An antibody Fv against a YjcQ family protein from Lentibacillus

The starting design is an antibody Fv that meets its target, a Lentibacillus YjcQ family protein, with all three heavy-chain loops and the first two light-chain loops. The structures and outcomes described here are computed predictions of the interface, not measurements.

Target sequence: MGFSRRKLRYSIIKEFDKGERPTHETFGVNQEDYVKFLRELQDDGYITGITFTKTSLLGRPRPTPLGEKYVDENSPLARSYRTAKELRDWIRL

Starting design: VH: EVQLVESGGGLVKPGGSLRLSCAASGFTLGDYNVNWVRQAPGKGLEWVGRIAAKLFGSPTDYAAPVKGRFTISRDDSKNTLYLQMNSLKSEDTAVYYCTTDVLSSVSFYHIHYWGQGTLVTVSS VL: QSVLTQPPSVSGAPGQRVTISCTGSSSNFADEYGVYWYQQLPGTAPKLIIYGDSKRPSGVPDRFSASKSGPSASLAITGLQAEDEADYYCQSYDESLDGAPVFGTGTKVTVL

Folding the sequences together gives this model.
């Protein structure tokens, strides 16, 4: 099962901006894909504050200005959702 | 309704072996770093070892006093953690807890769970 | 350090404030690890009461608070109640040991 990279990026940044700590289960994606995607988001400059060690993800993740701009530019794609299921359905391809 | 339940504790003579189990329910154990922590009678908490999440290839790490004698493993099909204890010494006498690491491999704020512990007594 | 230093005991009357120190090294208290506090009531497993230096899990009263500065952390209990009588442990990690968990020596809180 695939997921929209654009929608997942938006959702992760929004959650981090709210101070939330979502997991792979929050978005209905497998853990390996989620952690790989977090690394990509940080490497690409959308988020910051994650230290990846041999055994852990550490730190206090937060958006960068690029991440904030991305959210602003993609807000018309977002739809109101009231449940975790609605969020997961929205992200899926 | 997350639970961790340890079992397998008991009385064993010095030099003996014992295997502890920690059965998890309500979450997938292999998604988290999981520790064994022990507490000798009347003493404080002591970290024993850790198995990392499947994502990191499940490497294990051990405290110096137990390295070479204790082995941590996980059976994902049973959602169960094990501690194999060999060459036991009287100083290994403690209540043994399994607990998820506060720094989960995929959570920056933890879901943090402790079992109720299982007593291991090493005595002649 | 392989252990964090705490006072063996502190005491206070009901309604008073008590504090518990937790001392290690700067490598124990690196910002990305955080400091954690556990309450252990007699005969029970430890319970997490503070995470990430100063945050409380749901259900933990706001009379528990904590802070970190340099190689030191502190837990404060205000409005001390009889039910707060327990052992308290700080916990961090040791960066020099590849992030191994490190517990404090423990502090017994006595309510007079």
């Amino acid at each position: 099962m695939g997921f929209s990279r654009r929608k997942l990026r938006y959702s992760i940044i929004k959650e981090f901006d709210k101070g939330e700590r979502p997991t792979h289960e929050t978005f209905g994606v497998n853990q390996e894909d989620y952690v790989k995607f977090l690394r990509e988001l940080q490497d690409d400059g959308y988020i910051t504050g994650i230290t990846f060690t041999k055994t852990s993800l550490l730190g206090r993740p937060r958006p960068t200005p690029l991440g904030e701009k991305y959210v602003d530019e993609n807000s018309p794609l977002a739809r109101s959702y009231r449940t975790a299921k609605e969020l997961r359905d929205w992200i899926r391809l | 309704e997350v639970q961790l339940v340890e079992s397998g504790g008991g009385l064993v003579k010095p030099g003996g072996s014992l295997r502890l189990s920690c059965a998890a329910s309500g979450f997938t154990l292999g998604d988290y770093n999981v520790n064994w922590v022990r507490q000798a009678p009347g003493k404080g908490l002591e970290w024993v070892g850790r198995i990392a999440a499947k994502l990191f290839g499940s490497p294990t790490d051990y405290a110096a006093p137990v390295k070479g004698r204790f082995t941590i493993s996980r059976d994902d099909s049973k959602n169960t953690l094990y501690l194999q204890m060999n060459s036991l010494k009287s100083e290994d006498t403690a209540v043994y807890y399994c607990t998820t690491d506060v720094l989960s491999s995929v959570s920056f704020y933890h879901i943090h769970y402790w079992g109720q512990g299982t007593l291991v007594t090493v005595s002649s | 350090q392989s252990v964090l230093t705490q006072p063996p005991s502190v005491s206070g009357a009901p309604g008073q404030r008590v504090t518990i120190s937790c001392t290690g090294s700067s490598s124990n208290f690196a910002d990305e690890y955080g400091v954690y506090w556990y309450q252990q009531l007699p005969g029970t497993a430890p319970k997490l009461i503070i995470y990430g230096d100063s945050k409380r899990p749901s259900g933990v009263p706001d009379r528990f608070s904590a802070s970190k500065s340099g190689p030191s952390a502190s837990l404060a209990i205000t409005g001390l109640q009889a039910e707060d009588e327990a052992d308290y442990y700080c916990q961090s990690y040791d960066e020099s040991l590849d992030g191994a968990p490190v517990f404090g020596t423990g502090t017994k809180v006595t309510v007079l």

Binder residues carry H: for the heavy chain or L: for the light chain, and target residues have no prefix. Numbering is sequential along each chain.

In CDR-H3, H:Phe108 lies against Arg21 and a hydrophobic patch of Leu38, Ile50, Leu57, Leu58 and Pro61. CDR-H2 covers the target loop from Lys54 to Ser56 and reaches the helix bearing Glu32 and Val35. H:Asp31 sits near the like charge of Glu25, while L:Asp31 and L:Asp53 form salt bridges with Arg60. Each mutant is built on the best design so far, the incumbent, and compared with it.

1. H:p.Arg50Leu/H:p.Pro59Ser changes two CDR-H2 residues that only graze Thr55. Adding the pair should make binding much weaker. The mutant cannot be placed reliably on the target. Such slight contacts do not explain the loss, so one or both residues may support the loop's shape.

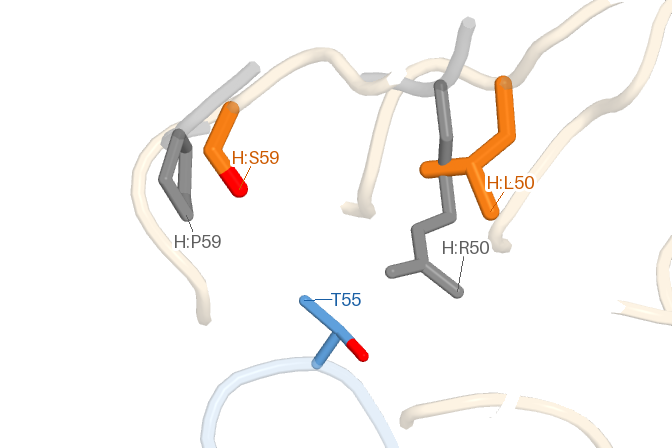
H:p.Arg50Leu/H:p.Pro59Ser beside Thr55, with old side chains gray, new ones orange and target residues blue. These views use one predicted model apiece and draw its polar contacts as dashes; a bond that most other predictions lack is treated as absent in the text.

2. H:p.Arg50Glu/H:p.Ser105Gly/H:p.Tyr109Phe replaces residues lightly touching Thr55, the Ser56–Leu57 stretch and Arg21, respectively. With these substitutions, the binder likely ranks below the incumbent. No dependable pose emerges. The charge reversal at H:50 is a plausible cause, though it is not tested alone.

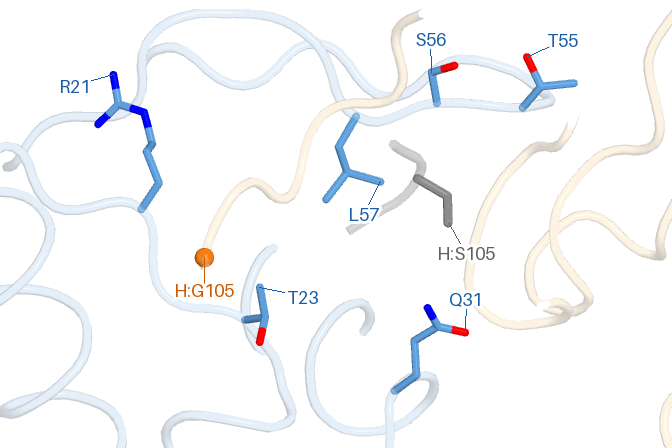
H:p.Ser105Gly near Thr55, Ser56 and Leu57, with the mutant overlaid on the earlier pose.

3. H:p.Arg50Tyr/H:p.Phe108Lys/L:p.Asp53Gln alters the marginal Thr55 contact, the ring on the hydrophobic patch and a salt bridge to Arg60. Scoring against the target places the modelled mutant below the incumbent. Its orientation is uncertain. Lysine would suit a nonpolar patch poorly, but the loss of H:Arg50 could also contribute.

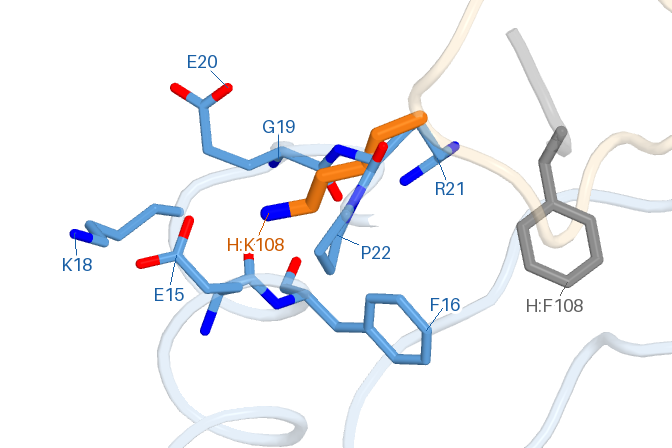
H:p.Phe108Lys overlaid on the earlier pose, near Glu20, Arg21 and Pro22.

4. H:p.Val102Pro/H:p.Ser107Asn changes CDR-H3, where the valine has no lasting target contact and the serine brushes Thr23. Adding both should tighten binding, and they are carried forward. H:Asn107 rests against Tyr34, Val35 and Leu57. The binder shifts, so that H:Val106 gains a backbone hydrogen bond with Leu57, while H:Phe108 leaves Ile50 and Leu57 and H:Asn33 loses its bond to Ser56. The proline makes no steady contact and may act by shaping the loop.

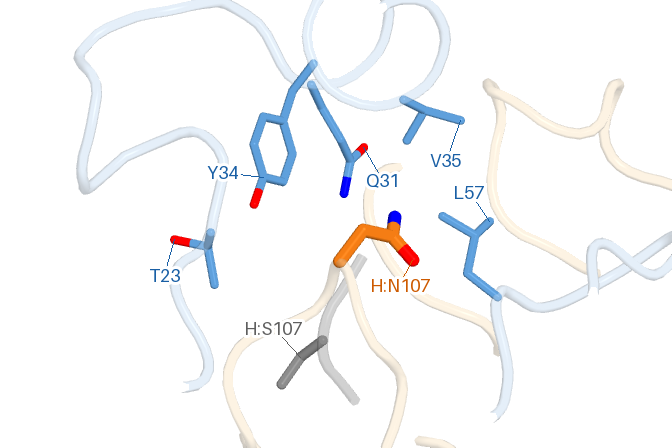
H:p.Ser107Asn with Thr23, Tyr34, Val35 and Leu57.

5. H:p.Phe56Asn/H:p.Phe108Tyr replaces the ring lying along Lys54 to Leu57 and adds a hydroxyl to one that now only skims Thr23 and Gln31. With this pair, the binder likely ranks far below the incumbent. No clear binding arrangement is found, perhaps because a small amide cannot cover the loop as H:Phe56 does.

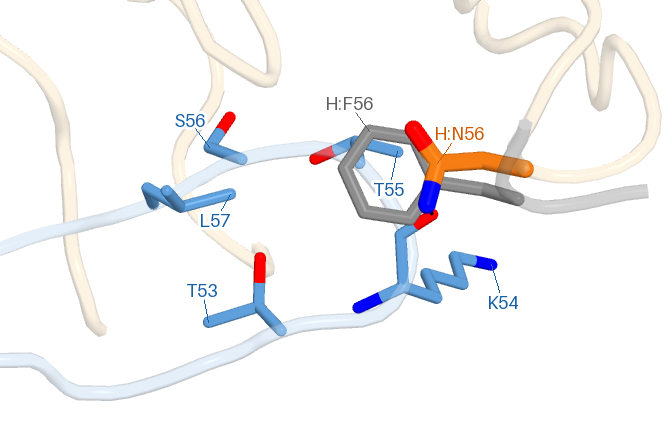
H:p.Phe56Asn beside the target loop from Thr53 to Leu57.

6. H:p.Asp31Tyr/H:p.Leu55Val/L:p.Gly99Phe changes an aspartate whose backbone bonds to Gln31, a leucine against Gln31 and Val35, and a CDR-L3 glycine without steady contact. Scoring places the predicted complex above the incumbent, and all three are kept. In a shifted pose, H:Tyr31 retains the bond and lies against His24 and Gln31, H:Val55 adds Glu32, and L:Phe99 reaches Thr53 and Leu58. H:Val106 loses its bond with Leu57. The added aromatic surface and the removal of a charge near Glu25 may both help.

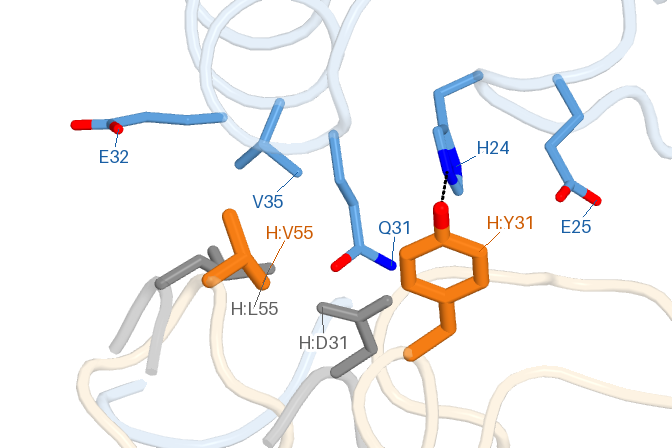
H:p.Asp31Tyr/H:p.Leu55Val with His24, Glu25, Gln31, Glu32 and Val35.

7. H:p.Leu103Val/H:p.Tyr109Ala/L:p.Tyr33Glu shortens a leucine resting on Leu58 and replaces tyrosines that graze Arg21 and Leu58, respectively. Adding these should leave binding about the same, and the incumbent stays. H:Val103 loses Leu58, but L:Glu33 meets it and hydrogen-bonds to the Gly59 backbone as the pose shifts. Gains and losses appear to cancel.

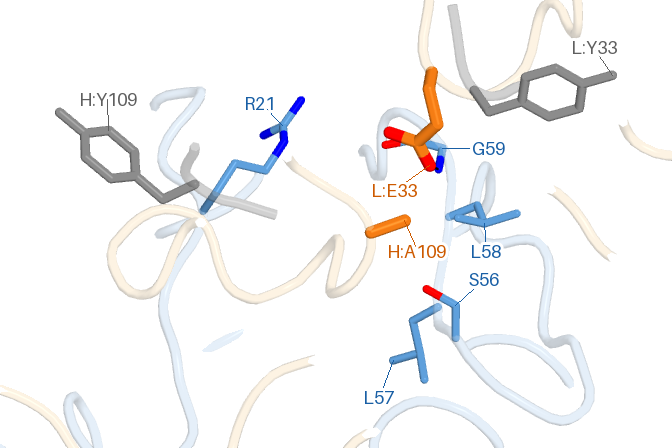
H:p.Tyr109Ala/L:p.Tyr33Glu with Arg21, Leu58 and Gly59.

8. H:p.Val55Leu/L:p.Phe99Leu puts leucine in place of the valine against Gln31, Glu32 and Val35 and the ring against Thr53 and Leu58. With both, the binder likely ranks far below the incumbent. H:Leu55 misses Glu32, L:Leu99 misses Thr53, and the backbone bond between L:Glu32 and Gly59 disappears. Both sites remain hydrophobic, which suggests that shape matters at one or both.

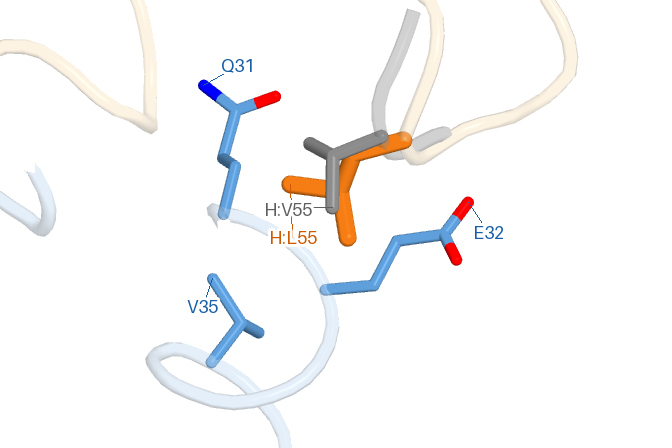
H:p.Val55Leu beside Gln31, Glu32 and Val35.

9. H:p.Asn33Asp/H:p.Leu103Tyr changes the amide bonded to the Thr55 backbone and the leucine on Leu58. Computed scoring puts this mutant far below the incumbent, with no trustworthy pose. Aspartate cannot donate a hydrogen bond and is costly to bury, and tyrosine may crowd Leu58. Either could account for the result.

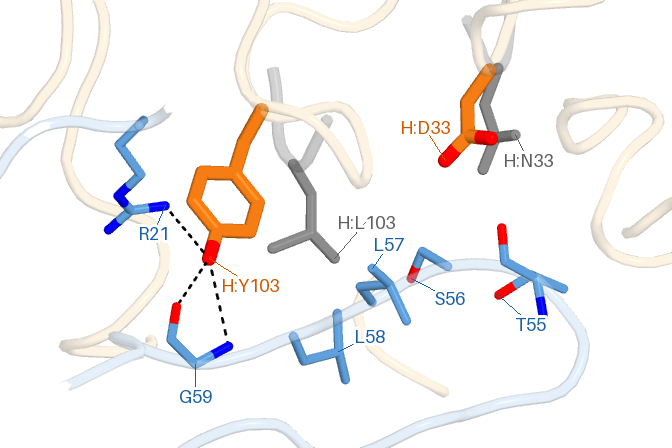
H:p.Asn33Asp/H:p.Leu103Tyr with Arg21 and the loop from Thr55 to Gly59.

10. H:p.Val55His/H:p.Tyr109Glu replaces the valine on Gln31, Glu32 and Val35 and the tyrosine at the edge of Arg21. Adding the pair should weaken binding greatly. The complex is too uncertain to assign contacts, but a larger, polar ring may fit badly against the helix.

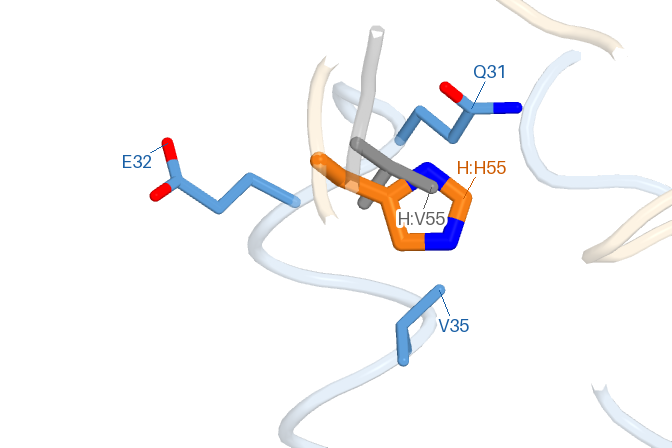
H:p.Val55His beside Gln31, Glu32 and Val35.

11. H:p.Tyr31Asn/H:p.Ala52Gln/L:p.Phe99Thr alters the tyrosine on His24 and Gln31, the alanine on Thr55, and the phenylalanine on Thr53 and Leu58. With these changes, the binder likely falls far below the incumbent. It finds no convincing placement. Losing two rings probably costs packing, and glutamine may be too long for the alanine's space.

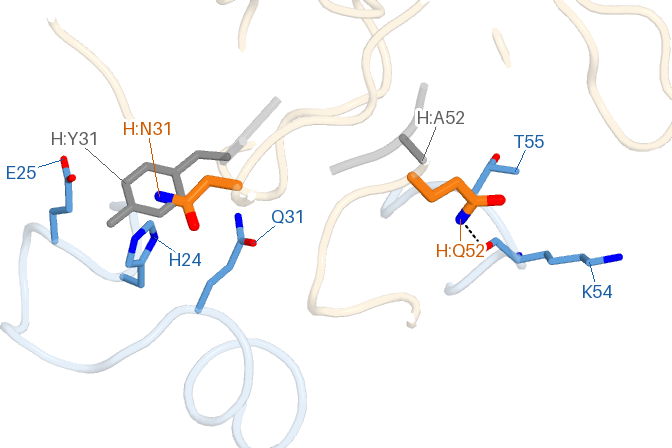
H:p.Tyr31Asn/H:p.Ala52Gln with His24, Gln31, Lys54 and Thr55.

12. H:p.Asn33Ile/L:p.Asp98Glu replaces the amide bonded to the Thr55 backbone and lengthens an acid that skims Lys54 and Thr55. Scoring places the modelled mutant level with the incumbent, which is retained. H:Ile33 only brushes Thr55 and Ser56, and L:Glu98 stays peripheral. The hydrogen bond thus seems dispensable, so its loss alone is unlikely to explain mutant 9.

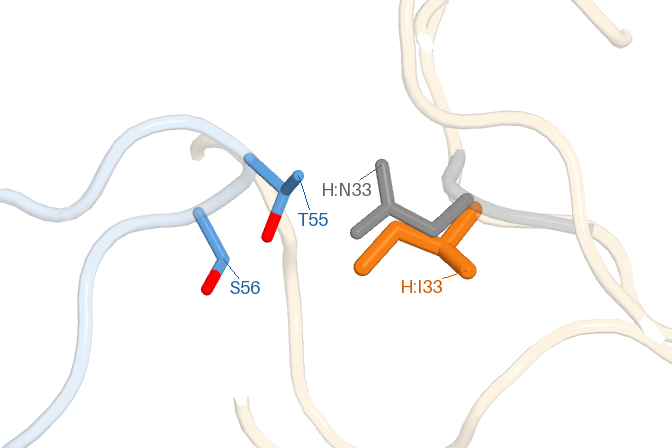
H:p.Asn33Ile beside Thr55 and Ser56.

13. H:p.Asn33Asp/H:p.Val55Ala puts a charge on the partner of the Thr55 backbone and trims the valine against Gln31, Glu32 and Val35. Together they should make binding much weaker. The pose is unresolved. Both mutants with H:Asp33 fare badly, pointing to its charge, though alanine may also be too small to fill the helix contact.

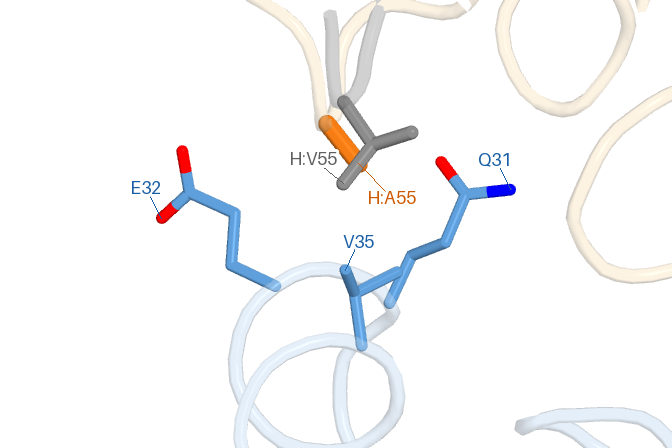
H:p.Val55Ala beside Gln31, Glu32 and Val35.

14. H:p.Val55Arg/H:p.Phe56Ser changes adjacent residues that cover the Gln31–Val35 helix face and the Lys54–Leu57 loop. With this pair, the binder likely ranks far below the incumbent. No reliable complex results, plausibly because a long cation and a small hydroxyl cannot replace the nonpolar tip of CDR-H2.

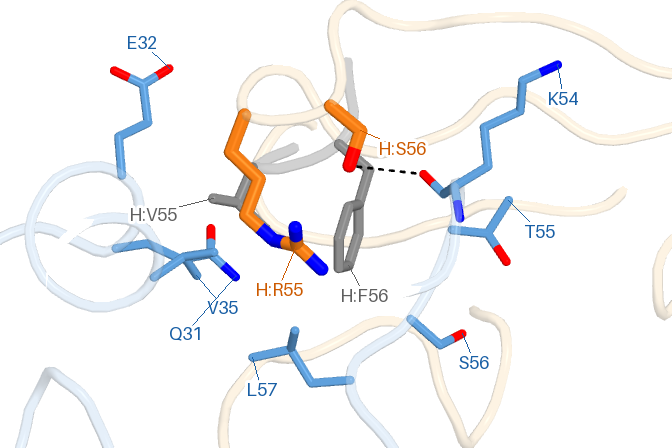
H:p.Val55Arg/H:p.Phe56Ser with Gln31, Glu32, Val35 and Lys54 to Leu57.

15. H:p.Ser105Gly/H:p.Tyr109Asn changes a serine that touches Ser56 and shares a backbone bond with Leu57, along with the tyrosine grazing Arg21. Scoring places the predicted complex above the incumbent, and both are carried forward. H:Gly105 keeps the bond, H:Asn109 lightly touches Arg21 and Thr23, and H:Phe108 lies on the hydrophobic patch in this design. The substituted residues' contacts do not explain the gain. Glycine may ease the loop's geometry, a benefit that other substitutions could have masked in mutant 2.

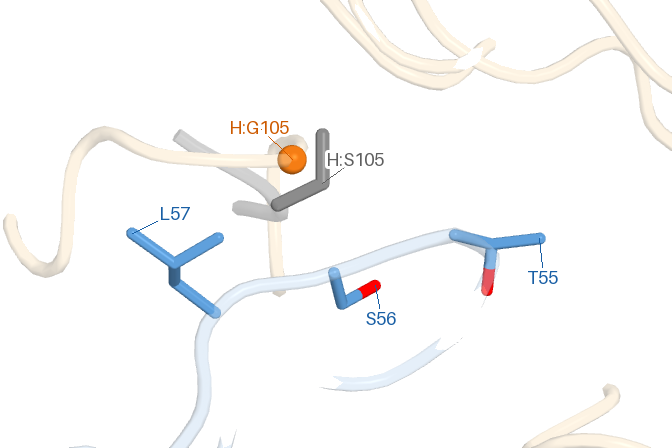
H:p.Ser105Gly beside Thr55, Ser56 and Leu57.

16. H:p.Tyr31Arg/H:p.Phe108Ile/L:p.Asp98Ser replaces the tyrosine on His24, Glu25 and Gln31, the ring on Arg21 and the hydrophobic patch, and the acid skimming Lys54 and Thr55. Adding these should weaken binding. H:Arg31 forms a salt bridge with Glu25 but gives up His24, H:Ile108 only grazes Thr23 and Gln31, and L:Ser98 stays marginal. H:Asn33 also loses a bond to Ser56. The new ion pair apparently cannot offset the lost packing.

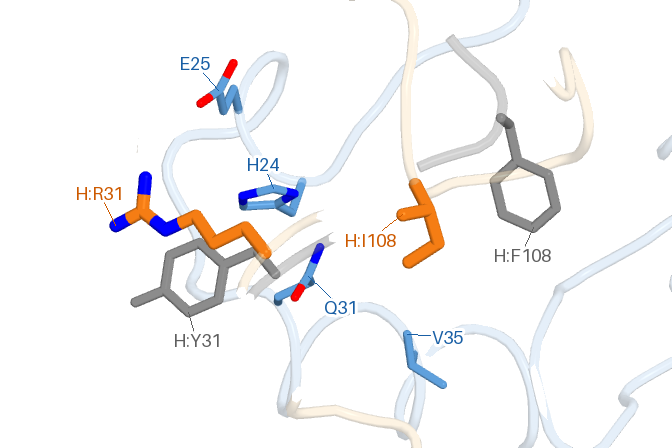
H:p.Tyr31Arg/H:p.Phe108Ile with His24, Glu25, Gln31 and Val35, the old binder overlaid on the new pose.

17. H:p.Tyr31Asp/H:p.Asn107Pro changes the same tyrosine on His24, Glu25 and Gln31, and an asparagine now resting on Thr23. With both, the binder likely ranks below the incumbent. H:Asp31 lies close to Glu25, H:Pro107 scarcely reaches the target, and H:Gly105 loses its bond with Leu57. Charge repulsion and a constrained loop may outweigh new contacts from H:Arg50 and L:Asp98 to Thr55.

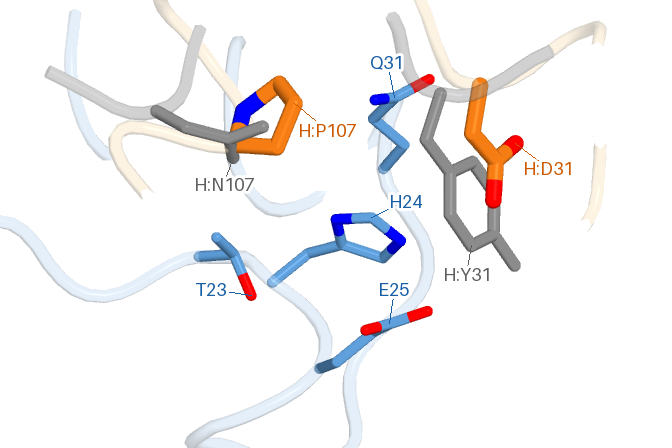
H:p.Tyr31Asp/H:p.Asn107Pro with Thr23, His24, Glu25 and Gln31.

18. H:p.Gly30Ser/H:p.Val34Met/L:p.Asp53Asn alters a glycine brushing Gln31, a valine without steady target contact and an aspartate paired with Arg60. Computed scoring puts the mutant level with the incumbent, which stays. The heavy-chain sites remain uninvolved or marginal, the salt bridge disappears, and H:Val106 gains Tyr34. Either the bridge contributes little or other changes compensate.

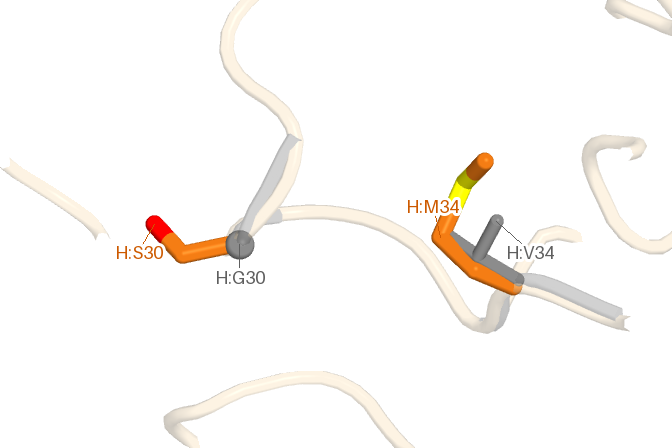
H:p.Gly30Ser/H:p.Val34Met, with no target residue near enough to be drawn.

The best design overall is mutant 15, which carries H:p.Asp31Tyr/H:p.Leu55Val/H:p.Val102Pro/H:p.Ser105Gly/H:p.Ser107Asn/H:p.Tyr109Asn/L:p.Gly99Phe. It is predicted to bind far better than the start, and its interface is modelled with moderate confidence.

Final design: VH: EVQLVESGGGLVKPGGSLRLSCAASGFTLGYYNVNWVRQAPGKGLEWVGRIAAKVFGSPTDYAAPVKGRFTISRDDSKNTLYLQMNSLKSEDTAVYYCTTDPLSGVNFNHIHYWGQGTLVTVSS VL: QSVLTQPPSVSGAPGQRVTISCTGSSSNFADEYGVYWYQQLPGTAPKLIIYGDSKRPSGVPDRFSASKSGPSASLAITGLQAEDEADYYCQSYDESLDFAPVFGTGTKVTVL

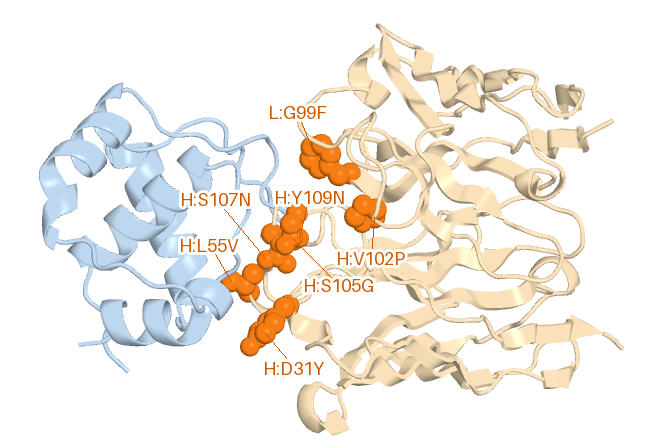
The whole final complex, with the target pale blue, the binder pale orange and side chains that differ from the start as orange spheres.

The predictions favor a binder that covers the target loop from Thr53 to Pro61 with nonpolar, largely aromatic side chains. H:Phe56 lies along Lys54 to Leu57, L:Phe99 and H:Leu103 meet Leu58, and H:Phe108 occupies the patch around Ile50 and Pro61. Backbone bonds from H:Gly105 to Leu57 and from L:Glu32 to Gly59 accompany this packing, and the favored CDR-H3 has proline at H:102 and asparagine at H:107 and H:109. On the neighbouring helices, the predictions favor tyrosine at H:31 over His24, Glu25 and Gln31, and a compact valine at H:55 against Glu32 and Val35. The side-chain bonds of H:Asn33 and L:Asp53 appear more negotiable.

The predictions disfavor acids at H:31 or H:33, smaller or polar replacements for the interface rings, other shapes or charges at H:55, and the loss of H:Arg50. Because every mutant combines substitutions, these preferences are inferred from patterns across mutants and are not isolated effects.